# A minibinder for the von Hippel-Lindau tumor suppressor

The binder covered a long stretch of the von Hippel-Lindau disease tumor suppressor: the edge of a β-sheet, the aromatic side chains beside it, a segment near the N-terminus and a tryptophan-bearing loop. Its 93 residues met this surface with helices, an extended loop and a short strand.

Target sequence: MPSNEGHQGNRDRKLVSGPSLVHSFTRFINKSERCADIIWIDYEGKRVTYTTDLRPGEYFDVNTFVGHPWIFRDSLARDKLTVRSKEIYFPTPWNGDWPPQRTIINIGIPVYTLRERCSQVIRQLVPRSQYDLLEIPKTLKFELEGVDDAIIIS

Starting binder: SRAEKRRLLREYRRLRRRVQRLLKTATPAQRRMAARKLRLVRKRMRRPTINNLRGAILLYKMAIRILEGPEKARLKPQVVGASPDAAARAAAQ

In silico complex, binder last:
Amino acid sequence: MPSNEGHQGNRDRKLVSGPSLVHSFTRFINKSERCADIIWIDYEGKRVTYTTDLRPGEYFDVNTFVGHPWIFRDSLARDKLTVRSKEIYFPTPWNGDWPPQRTIINIGIPVYTLRERCSQVIRQLVPRSQYDLLEIPKTLKFELEGVDDAIIIS
Amino acid sequence: SRAEKRRLLREYRRLRRRVQRLLKTATPAQRRMAARKLRLVRKRMRRPTINNLRGAILLYKMAIRILEGPEKARLKPQVVGASPDAAARAAAQ
Repeated sequence: MPSNEGHQGNRDRKLVSGPSLVHSFTRFINKSERCADIIWIDYEGKRVTYTTDLRPGEYFDVNTFVGHPWIFRDSLARDKLTVRSKEIYFPTPWNGDWPPQRTIINIGIPVYTLRERCSQVIRQLVPRSQYDLLEIPKTLKFELEGVDDAIIIS
Repeated sequence: SRAEKRRLLREYRRLRRRVQRLLKTATPAQRRMAARKLRLVRKRMRRPTINNLRGAILLYKMAIRILEGPEKARLKPQVVGASPDAAARAAAQ
């Protein structure tokens, strides 16, 4: 189950890019205090990093397509970042006007759950090689190791 | 410039011919999907300024992707630019 599971059936559909039929002219702006990686999800669902280490206030311009998902990660800690309060950005269509206007897309930080924040603190304080020594449940150990793999599909 | 406009007109006419050929074998669904793009081309070309030619060319390219089949439309997103300091860091790699 479980695309981003857990253990049991979640949605079965894999996050992938659809056909490149409708342009979307996009400016991503990092409005967070984290450095951001901007990642495209390709036609096979693989993560393709388009830029790394985009610093607070900086922008990244890309001509993408409707149906092409984008995700965002803290460049070092790999914590999820968000656009419009969501982990996955789905581009909006070009309206056909020339010259095209860029759609401004602000990258921000979500309100992390207490569990997520605790995991972030542990990752900062404990070397990854020592996670097995922690006296915590297995599910939390998996969560510490899997931060980069988590995508919430809504 | 006049040279840029001539270049764009040549490209526009090339794409128009390709669309005309593709329409001969297009499915009714493909024709319906492309119709909006082709209507917008006609609108832009009422006054064929350089900007309207650029828009029409892109609209034709979108129509061609529809008419050739969605499975062939696997273009990658194209990087266009970044903040100057970000671009400088990338170039130093």

All structures and binding outcomes described here were computed, and none was measured. Each design was made from the running best, initially the starting binder, and compared with it.

## 1. P77A and A86L

Binder P77, in the extended loop, nestled among target W40, Y50, T64 and W70, its backbone hydrogen-bonded to Y50. A86, in binder helix 4, only grazed target L54 and E58. The pair was predicted to be highly deleterious and was dropped.

The binder could no longer be placed reliably, so its new contacts were unknown. Removing the rigid proline ring from an aromatic pocket was a plausible cause, although A86L may have contributed.

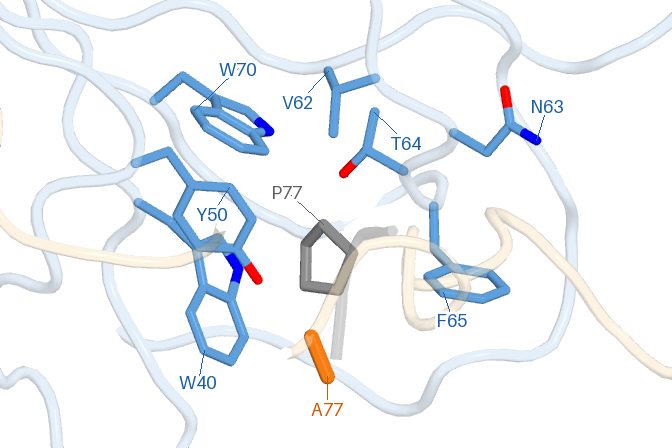
P77A laid onto the earlier pose near target W40, Y50 and W70, with the old side chain gray, the new one orange and target residues blue. Each close-up shows one of several predicted models, with close polar atoms joined by dashes; a bond that most other predictions lack is treated as absent in the text.

## 2. R54K and L75E

In binder helix 3, R54 lay against target W98. Loop residue L75 touched target S20 and F65 and made backbone hydrogen bonds to S20 and Y43. This design was expected to be a stronger binder and became the running best.

K54 still met target W98, while E75 kept the backbone bonds and the F65 contact. Binder R74 gained a backbone bond to target Y43. Position 75 apparently did not need a fully hydrophobic side chain, though neither change could be credited alone.

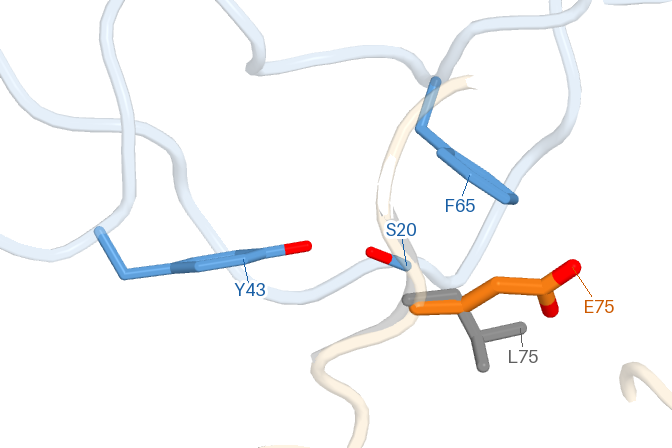
L75E beside target S20, Y43 and F65.

## 3. R65E and R74P

Binder R65, in helix 3, hydrogen-bonded to target H23 and the S20 backbone. Loop residue R74 rested on target Y43 and bonded to it through its backbone. Together the changes were predicted to diminish binding sharply, and neither was kept.

E65 only brushed target S20, P74 touched Y43 without the bond, and binder A73 lost its backbone pairing with S20. Glutamate cannot donate hydrogen bonds as arginine does, and proline restricts the backbone, so either could have unsettled the loop.

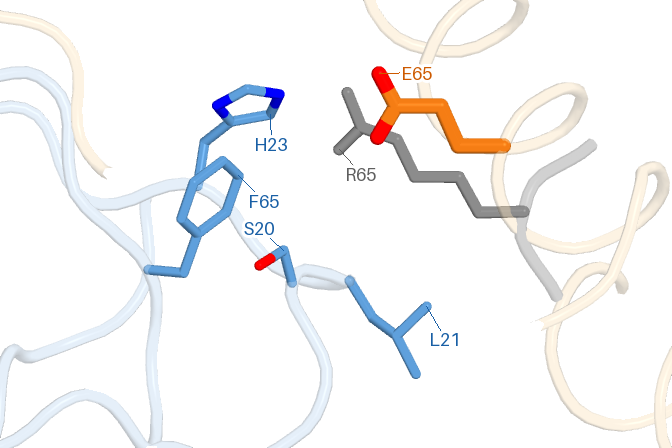
R65E near target S20, L21 and H23.

## 4. K54F and V80D

Binder K54 touched target W98. V80, in the binder's strand, paired with the backbone of target D61 and contacted D61, N63 and R102. The changes were predicted to be harmful and were discarded.

F54 stayed on target W98. D80 kept the pairing and added a hydrogen bond to target N63 and a salt bridge to R102, but lost its packing against D61. The new polar contacts may not have repaid the cost of partly burying a charge near another aspartate.

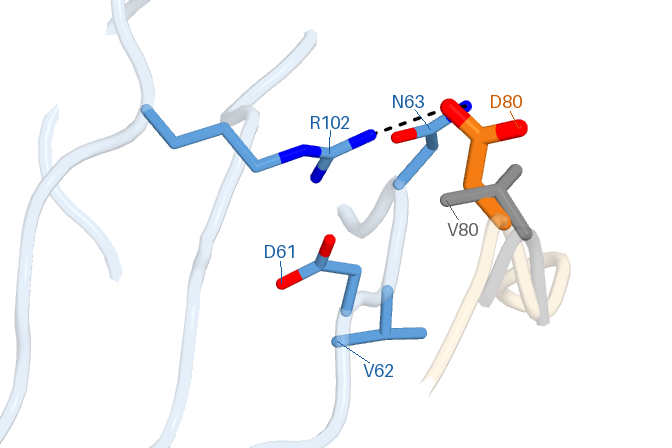
V80D among target D61, N63 and R102.

## 5. P70Y and A82L

The binder's loop residue P70 leaned on target L21, and its strand residue A82 on target F60. A weaker binder was expected from enlarging both, so the running best stood.

Both kept their partners, and binder V80 reached target V62, but binder R65 lost its bond to target H23. The extra bulk found no new partners and may have shifted the fit.

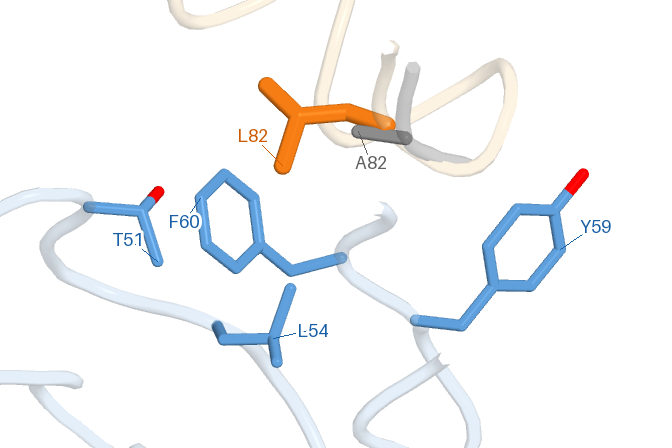
A82L near target L54, Y59 and F60.

## 6. R44E and A86I

From binder helix 2, R44 formed a salt bridge with target D97 and a hydrogen bond to the G96 backbone. Binder A86 scarcely reached target L54 and E58. This design was expected to be a much weaker binder and was set aside.

I86 settled against target L54, but E44 lost both interactions and merely skimmed W98. Binder R89 also lost its salt bridge to target D53. Reversing the charge that faced target D97 was the likeliest problem.

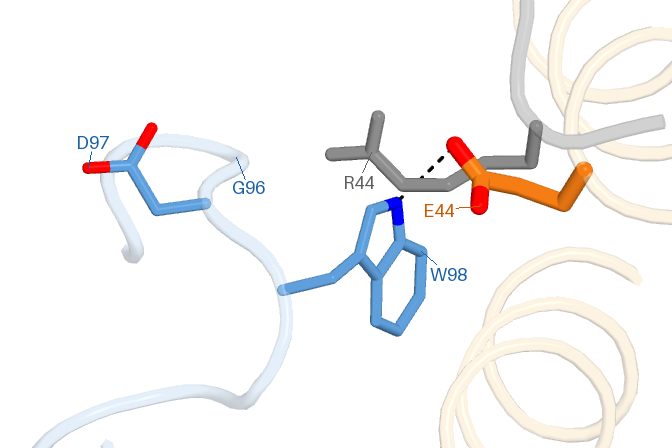
R44E near target G96, D97 and W98.

## 7. N51V and G55L

In binder helix 3, N51 contacted target W98, and G55 lay just within reach of W94 and W98. The pair was predicted to be deleterious and was not carried forward.

Neither new residue held a lasting contact. Binder R44 lost target G96 and D97, and binder L59 lost W94. Leucine may have been too large for the gap, displacing the target's tryptophan loop.

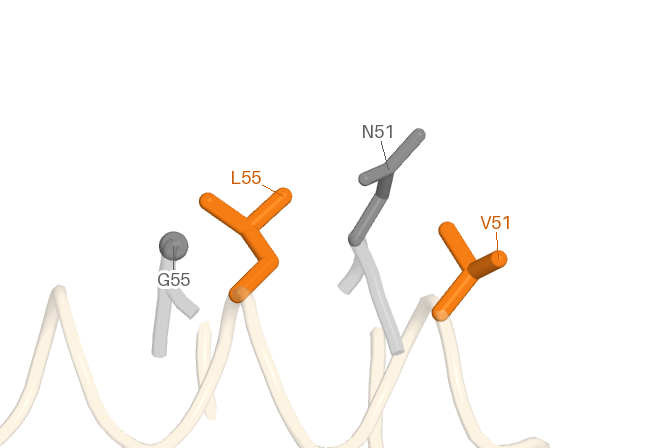
N51V and G55L, with the old binder laid onto the new pose and no target residue close enough to draw.

## 8. R65K and A73V

Binder R65 bonded to target S20 and H23, while loop residue A73 touched S20 and paired with its backbone. These changes were predicted to diminish binding, leaving the running best in place.

V73 kept its contacts and added target L21, but K65 found no stable partner, and binder R74 lost its bond to target Y43. Lysine preserved the charge but probably lacked arginine's reach and bonding geometry.

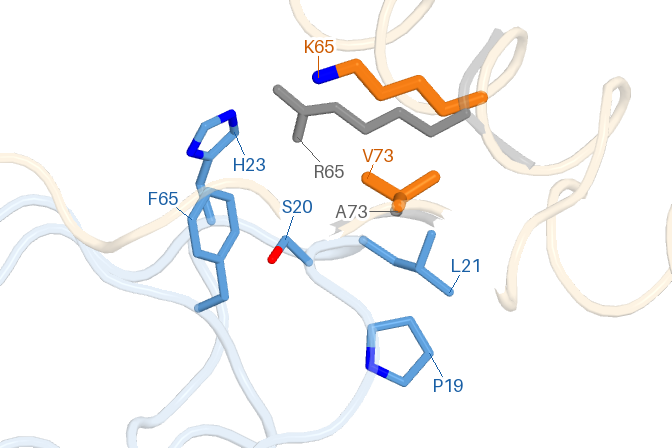
A73V and R65K near target S20, L21 and H23.

## 9. R65Q and P70Q

Glutamine replaced both binder R65, which bonded to target S20 and H23, and binder P70, which lay on target L21. The result was expected to be a weaker binder and was dropped.

Q65 touched target L21 but made neither hydrogen bond, and Q70 hardly reached L21. The lost bonds or a looser loop could have accounted for the decline.

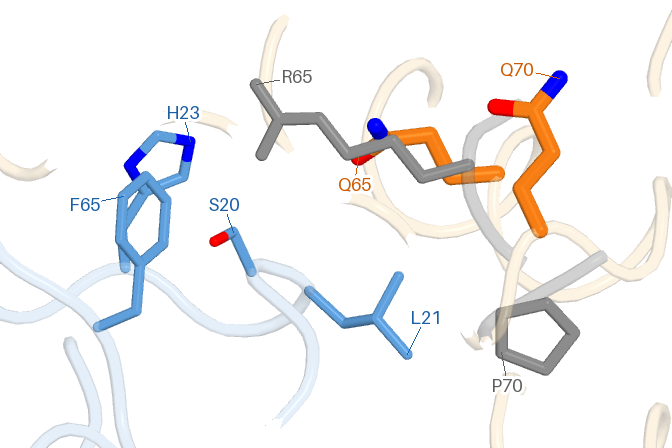
R65Q and P70Q around target S20, L21 and H23.

## 10. R44M and E75L

Binder R44 held target G96 and D97. Binder E75 touched target F65, with backbone bonds to S20 and Y43. Making both hydrophobic was predicted to be harmful, and the changes were not kept.

L75 regained its packing against target S20. M44 gave up its polar interactions and lay on target W98, against which binder N51 and K54 no longer packed. New hydrogen bonds elsewhere apparently did not compensate for this rearrangement.

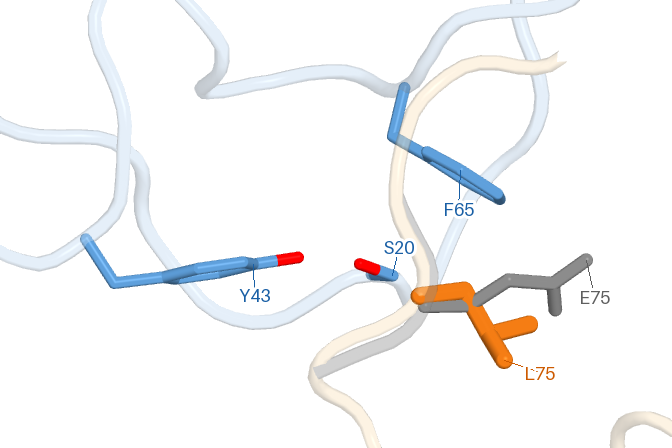
E75L beside target S20, Y43 and F65.

## 11. P70W and A86H

Binder P70 contacted target L21, and binder A86 sat at the fringe of target L54 and E58. The larger rings were predicted to be deleterious, so the running best remained.

W70 stayed on target L21, while H86 touched T51 and L54 and hydrogen-bonded to T51. However, binder R89 lost its hold on target D53, and binder R65 its bond to H23. Histidine may have gained its contacts at the expense of nearby R89.

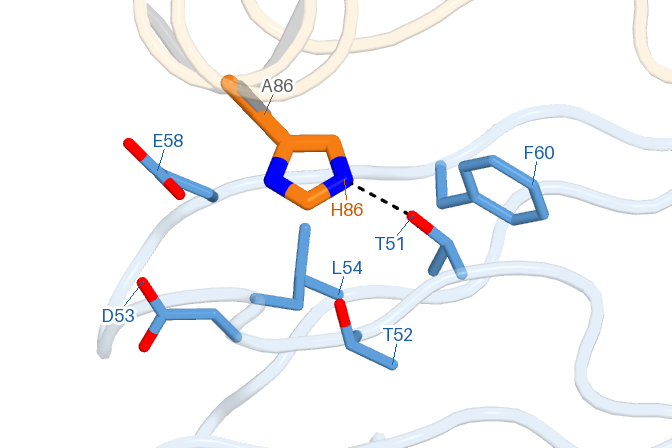
A86H near target T51, D53, L54 and E58.

## 12. R44K and A73F

Binder R44 engaged target G96 and D97, and binder A73 sat against target S20, paired with its backbone. This combination was predicted to boost binding and became the running best.

K44 preserved the salt bridge and hydrogen bond and also fitted against target G96. F73 retained only the backbone pairing. Binder I66 gained target L21, while binder R65 lost its bond to H23. A closer fit of the positive charge may have helped, but the changes were not tested separately.

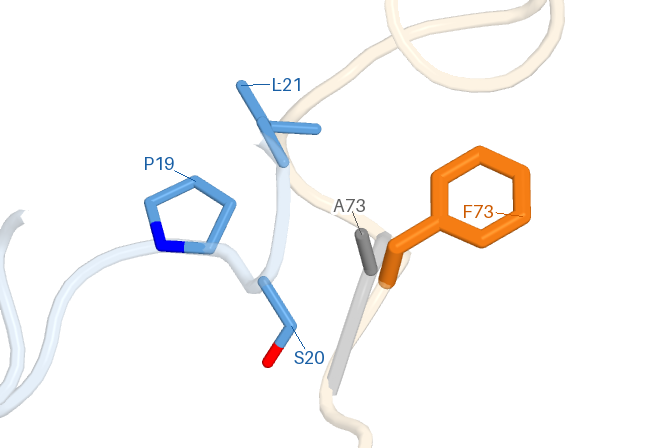
A73F beside target P19, S20 and L21.

## 13. G55S and A90Q

Binder G55 lightly touched target W94, G96 and W98, while A90, in helix 4, had no consistent partner. The changes were predicted to be neutral and were not adopted.

S55 met target W94 and bonded to the G96 backbone, and Q90 bonded to target T51. These gains may have been offset as binder K44 and I66 lost their packing against target G96 and L21, respectively.

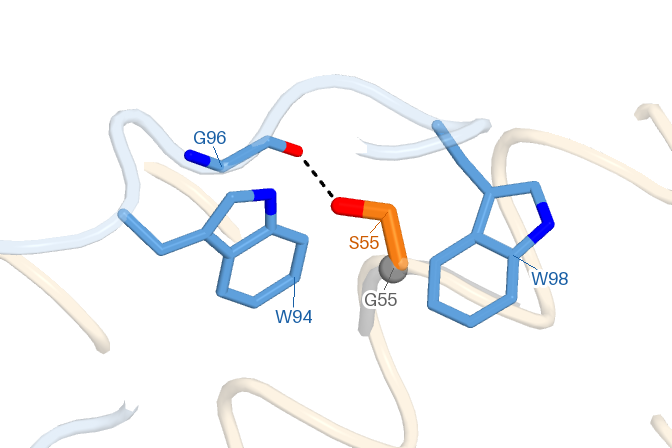
G55S among target W94, G96 and W98.

## 14. M62T and S83F

M62, in binder helix 3, contacted target V22, H23 and W94. Binder S83, just past the strand, touched target E58 and Y59 and bonded to the Y59 backbone. Replacing both was predicted to be harmless but no help, and the running best stood.

T62 kept target V22 and bonded to the L21 backbone, while F83 retained only backbone pairing with Y59. New contacts from binder K37 to target V22 and binder P84 to target E58 may have balanced the losses.

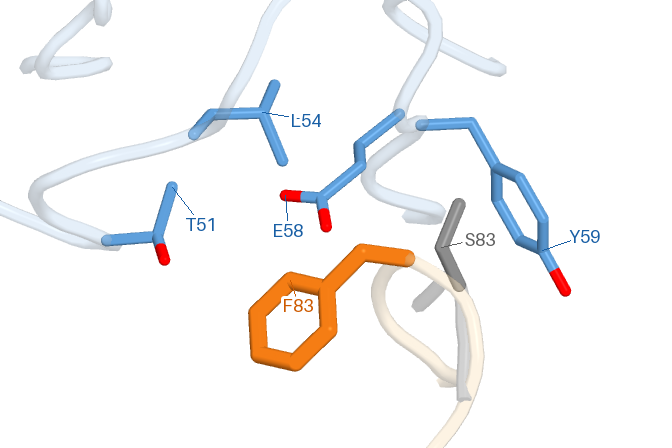
S83F near target L54, E58 and Y59.

## 15. K54R and F73S

Binder K54 rested on target W98, and binder F73 paired with the target S20 backbone. The pair was predicted to be roughly neutral and was not retained.

R54 kept target W98, and S73 added packing and a side-chain hydrogen bond to target S20. Binder K44 and I66 again lost packing against target G96 and L21, perhaps cancelling the gain.

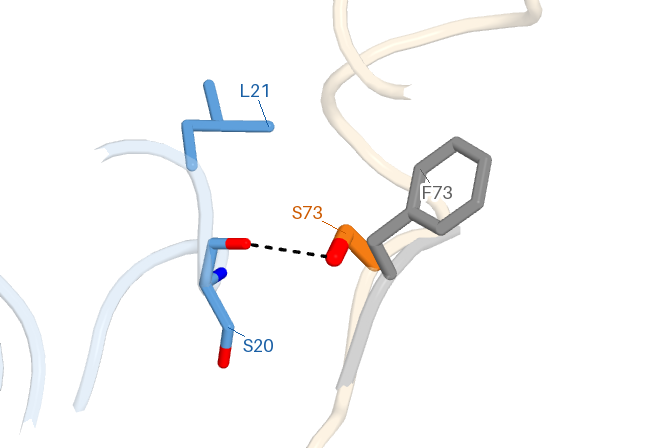
F73S beside target S20 and L21.

## 16. G55S and F73S

Binder G55 made only glancing contact with target W94, G96 and W98, and binder F73 held target S20 through its backbone alone. The two serines were predicted to be beneficial, and this design became the running best.

S55 touched target W94 and bonded to the G96 backbone, while S73 added packing and further hydrogen bonding at S20. Binder L58 gained target W98, and this time binder I66 kept L21. Each serine had appeared in a neutral pair, so the benefit seemed to depend on combining them or on omitting their earlier companions.

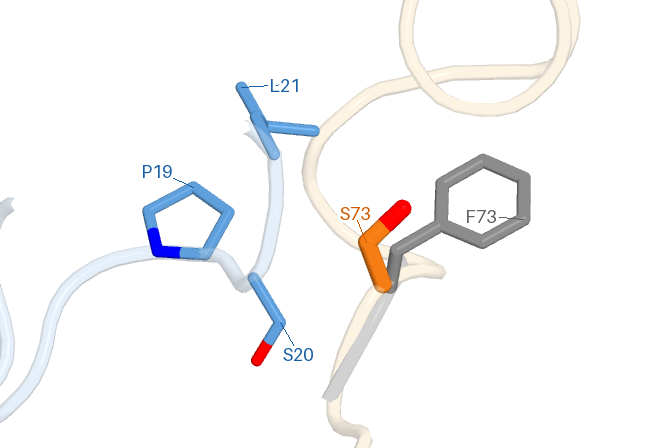
F73S near target P19, S20 and L21.

## 17. R65Y and I66N

In binder helix 3, R65 bonded to the target S20 backbone and I66 lay against target L21. A far weaker binder was expected, and the design was discarded.

Y65 contacted target H23 and F65 without the bond, and N66 had no lasting partner. Binder S55, L58 and M62 lost contact with target W94, H23 and V22, respectively. Adding a bulky ring while removing a hydrophobic neighbor may have unseated the helix.

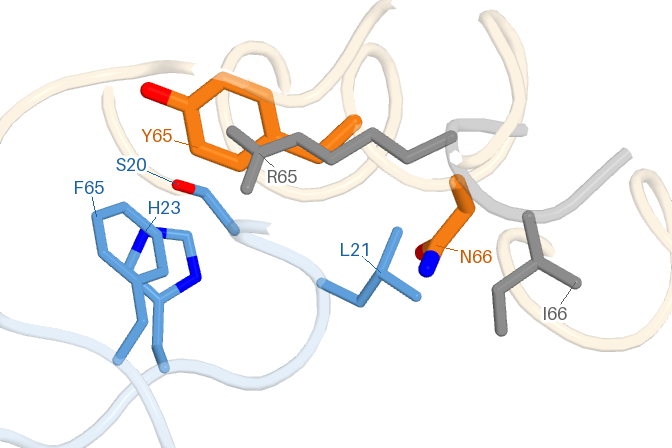
R65Y and I66N near target S20, L21, H23 and F65.

## 18. S55T and V79L

Binder S55 touched target W94 and bonded to G96, while strand residue V79 lay against target Y50 and F60. These changes were predicted to be very harmful and were not kept.

T55 retained target W94 but lost the G96 bond, as did binder K44. L79 kept target F60 but lost Y50. Each side chain grew by only one carbon, suggesting that at least one of these sites demanded a precise shape.

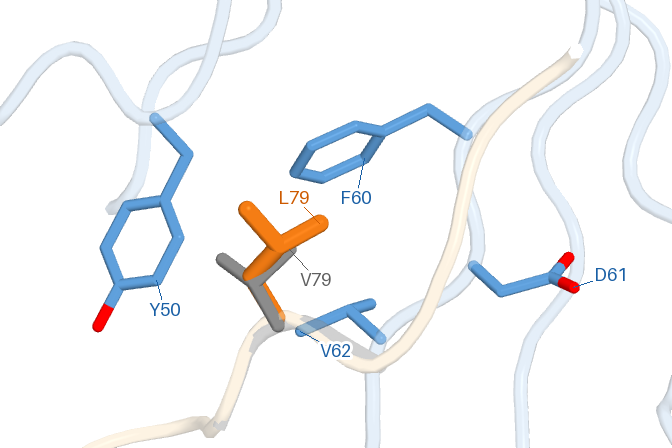
V79L beside target Y50, F60 and V62.

## What the predictions favored

Design 16 was the best overall and was expected to be a much stronger binder than the start. It carried R44K, R54K, G55S, A73S and L75E, and its interface was modelled with confidence.

Final binder: SRAEKRRLLREYRRLRRRVQRLLKTATPAQRRMAARKLRLVRKKMRRPTINNLKSAILLYKMAIRILEGPEKSREKPQVVGASPDAAARAAAQ

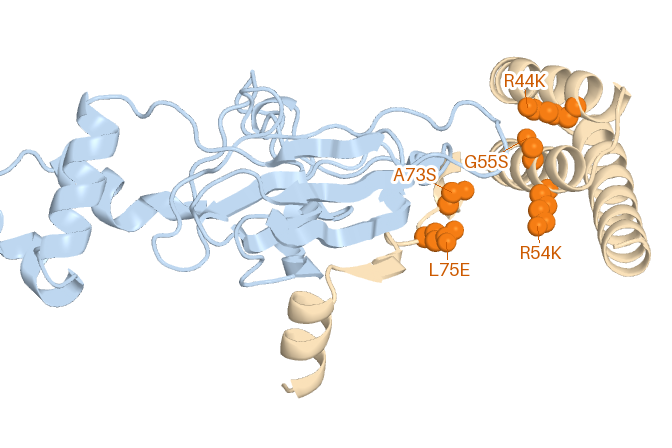
The final complex, with the target pale blue, the binder pale orange and side chains that differ from the start as orange spheres.

The predictions favored a binder strand paired with the backbone of target D61 and N63, with P77 in the aromatic pocket and compact hydrophobic residues at binder positions 79, 80 and 82. At the target's tryptophan loop, they favored a positive charge at binder position 44 facing D97, a small residue at 55, preferably serine, and leucines at 58 and 59 against W94. Near the target's N-terminus, the preferred binder had arginine at 65, a hydrophobic residue at 66 and proline at 70. Binder positions 73 to 75 bonded largely through the backbone, with serine, arginine and glutamate in the best design.

Designs fared worse when they removed the positive charge at binder position 44, replaced R65 or either interface proline, went beyond serine's size at 55, or enlarged residues 79, 82 or 86. Because changes came in pairs, these preferences remained inferences. New contacts often brought no predicted gain when existing ones were lost elsewhere.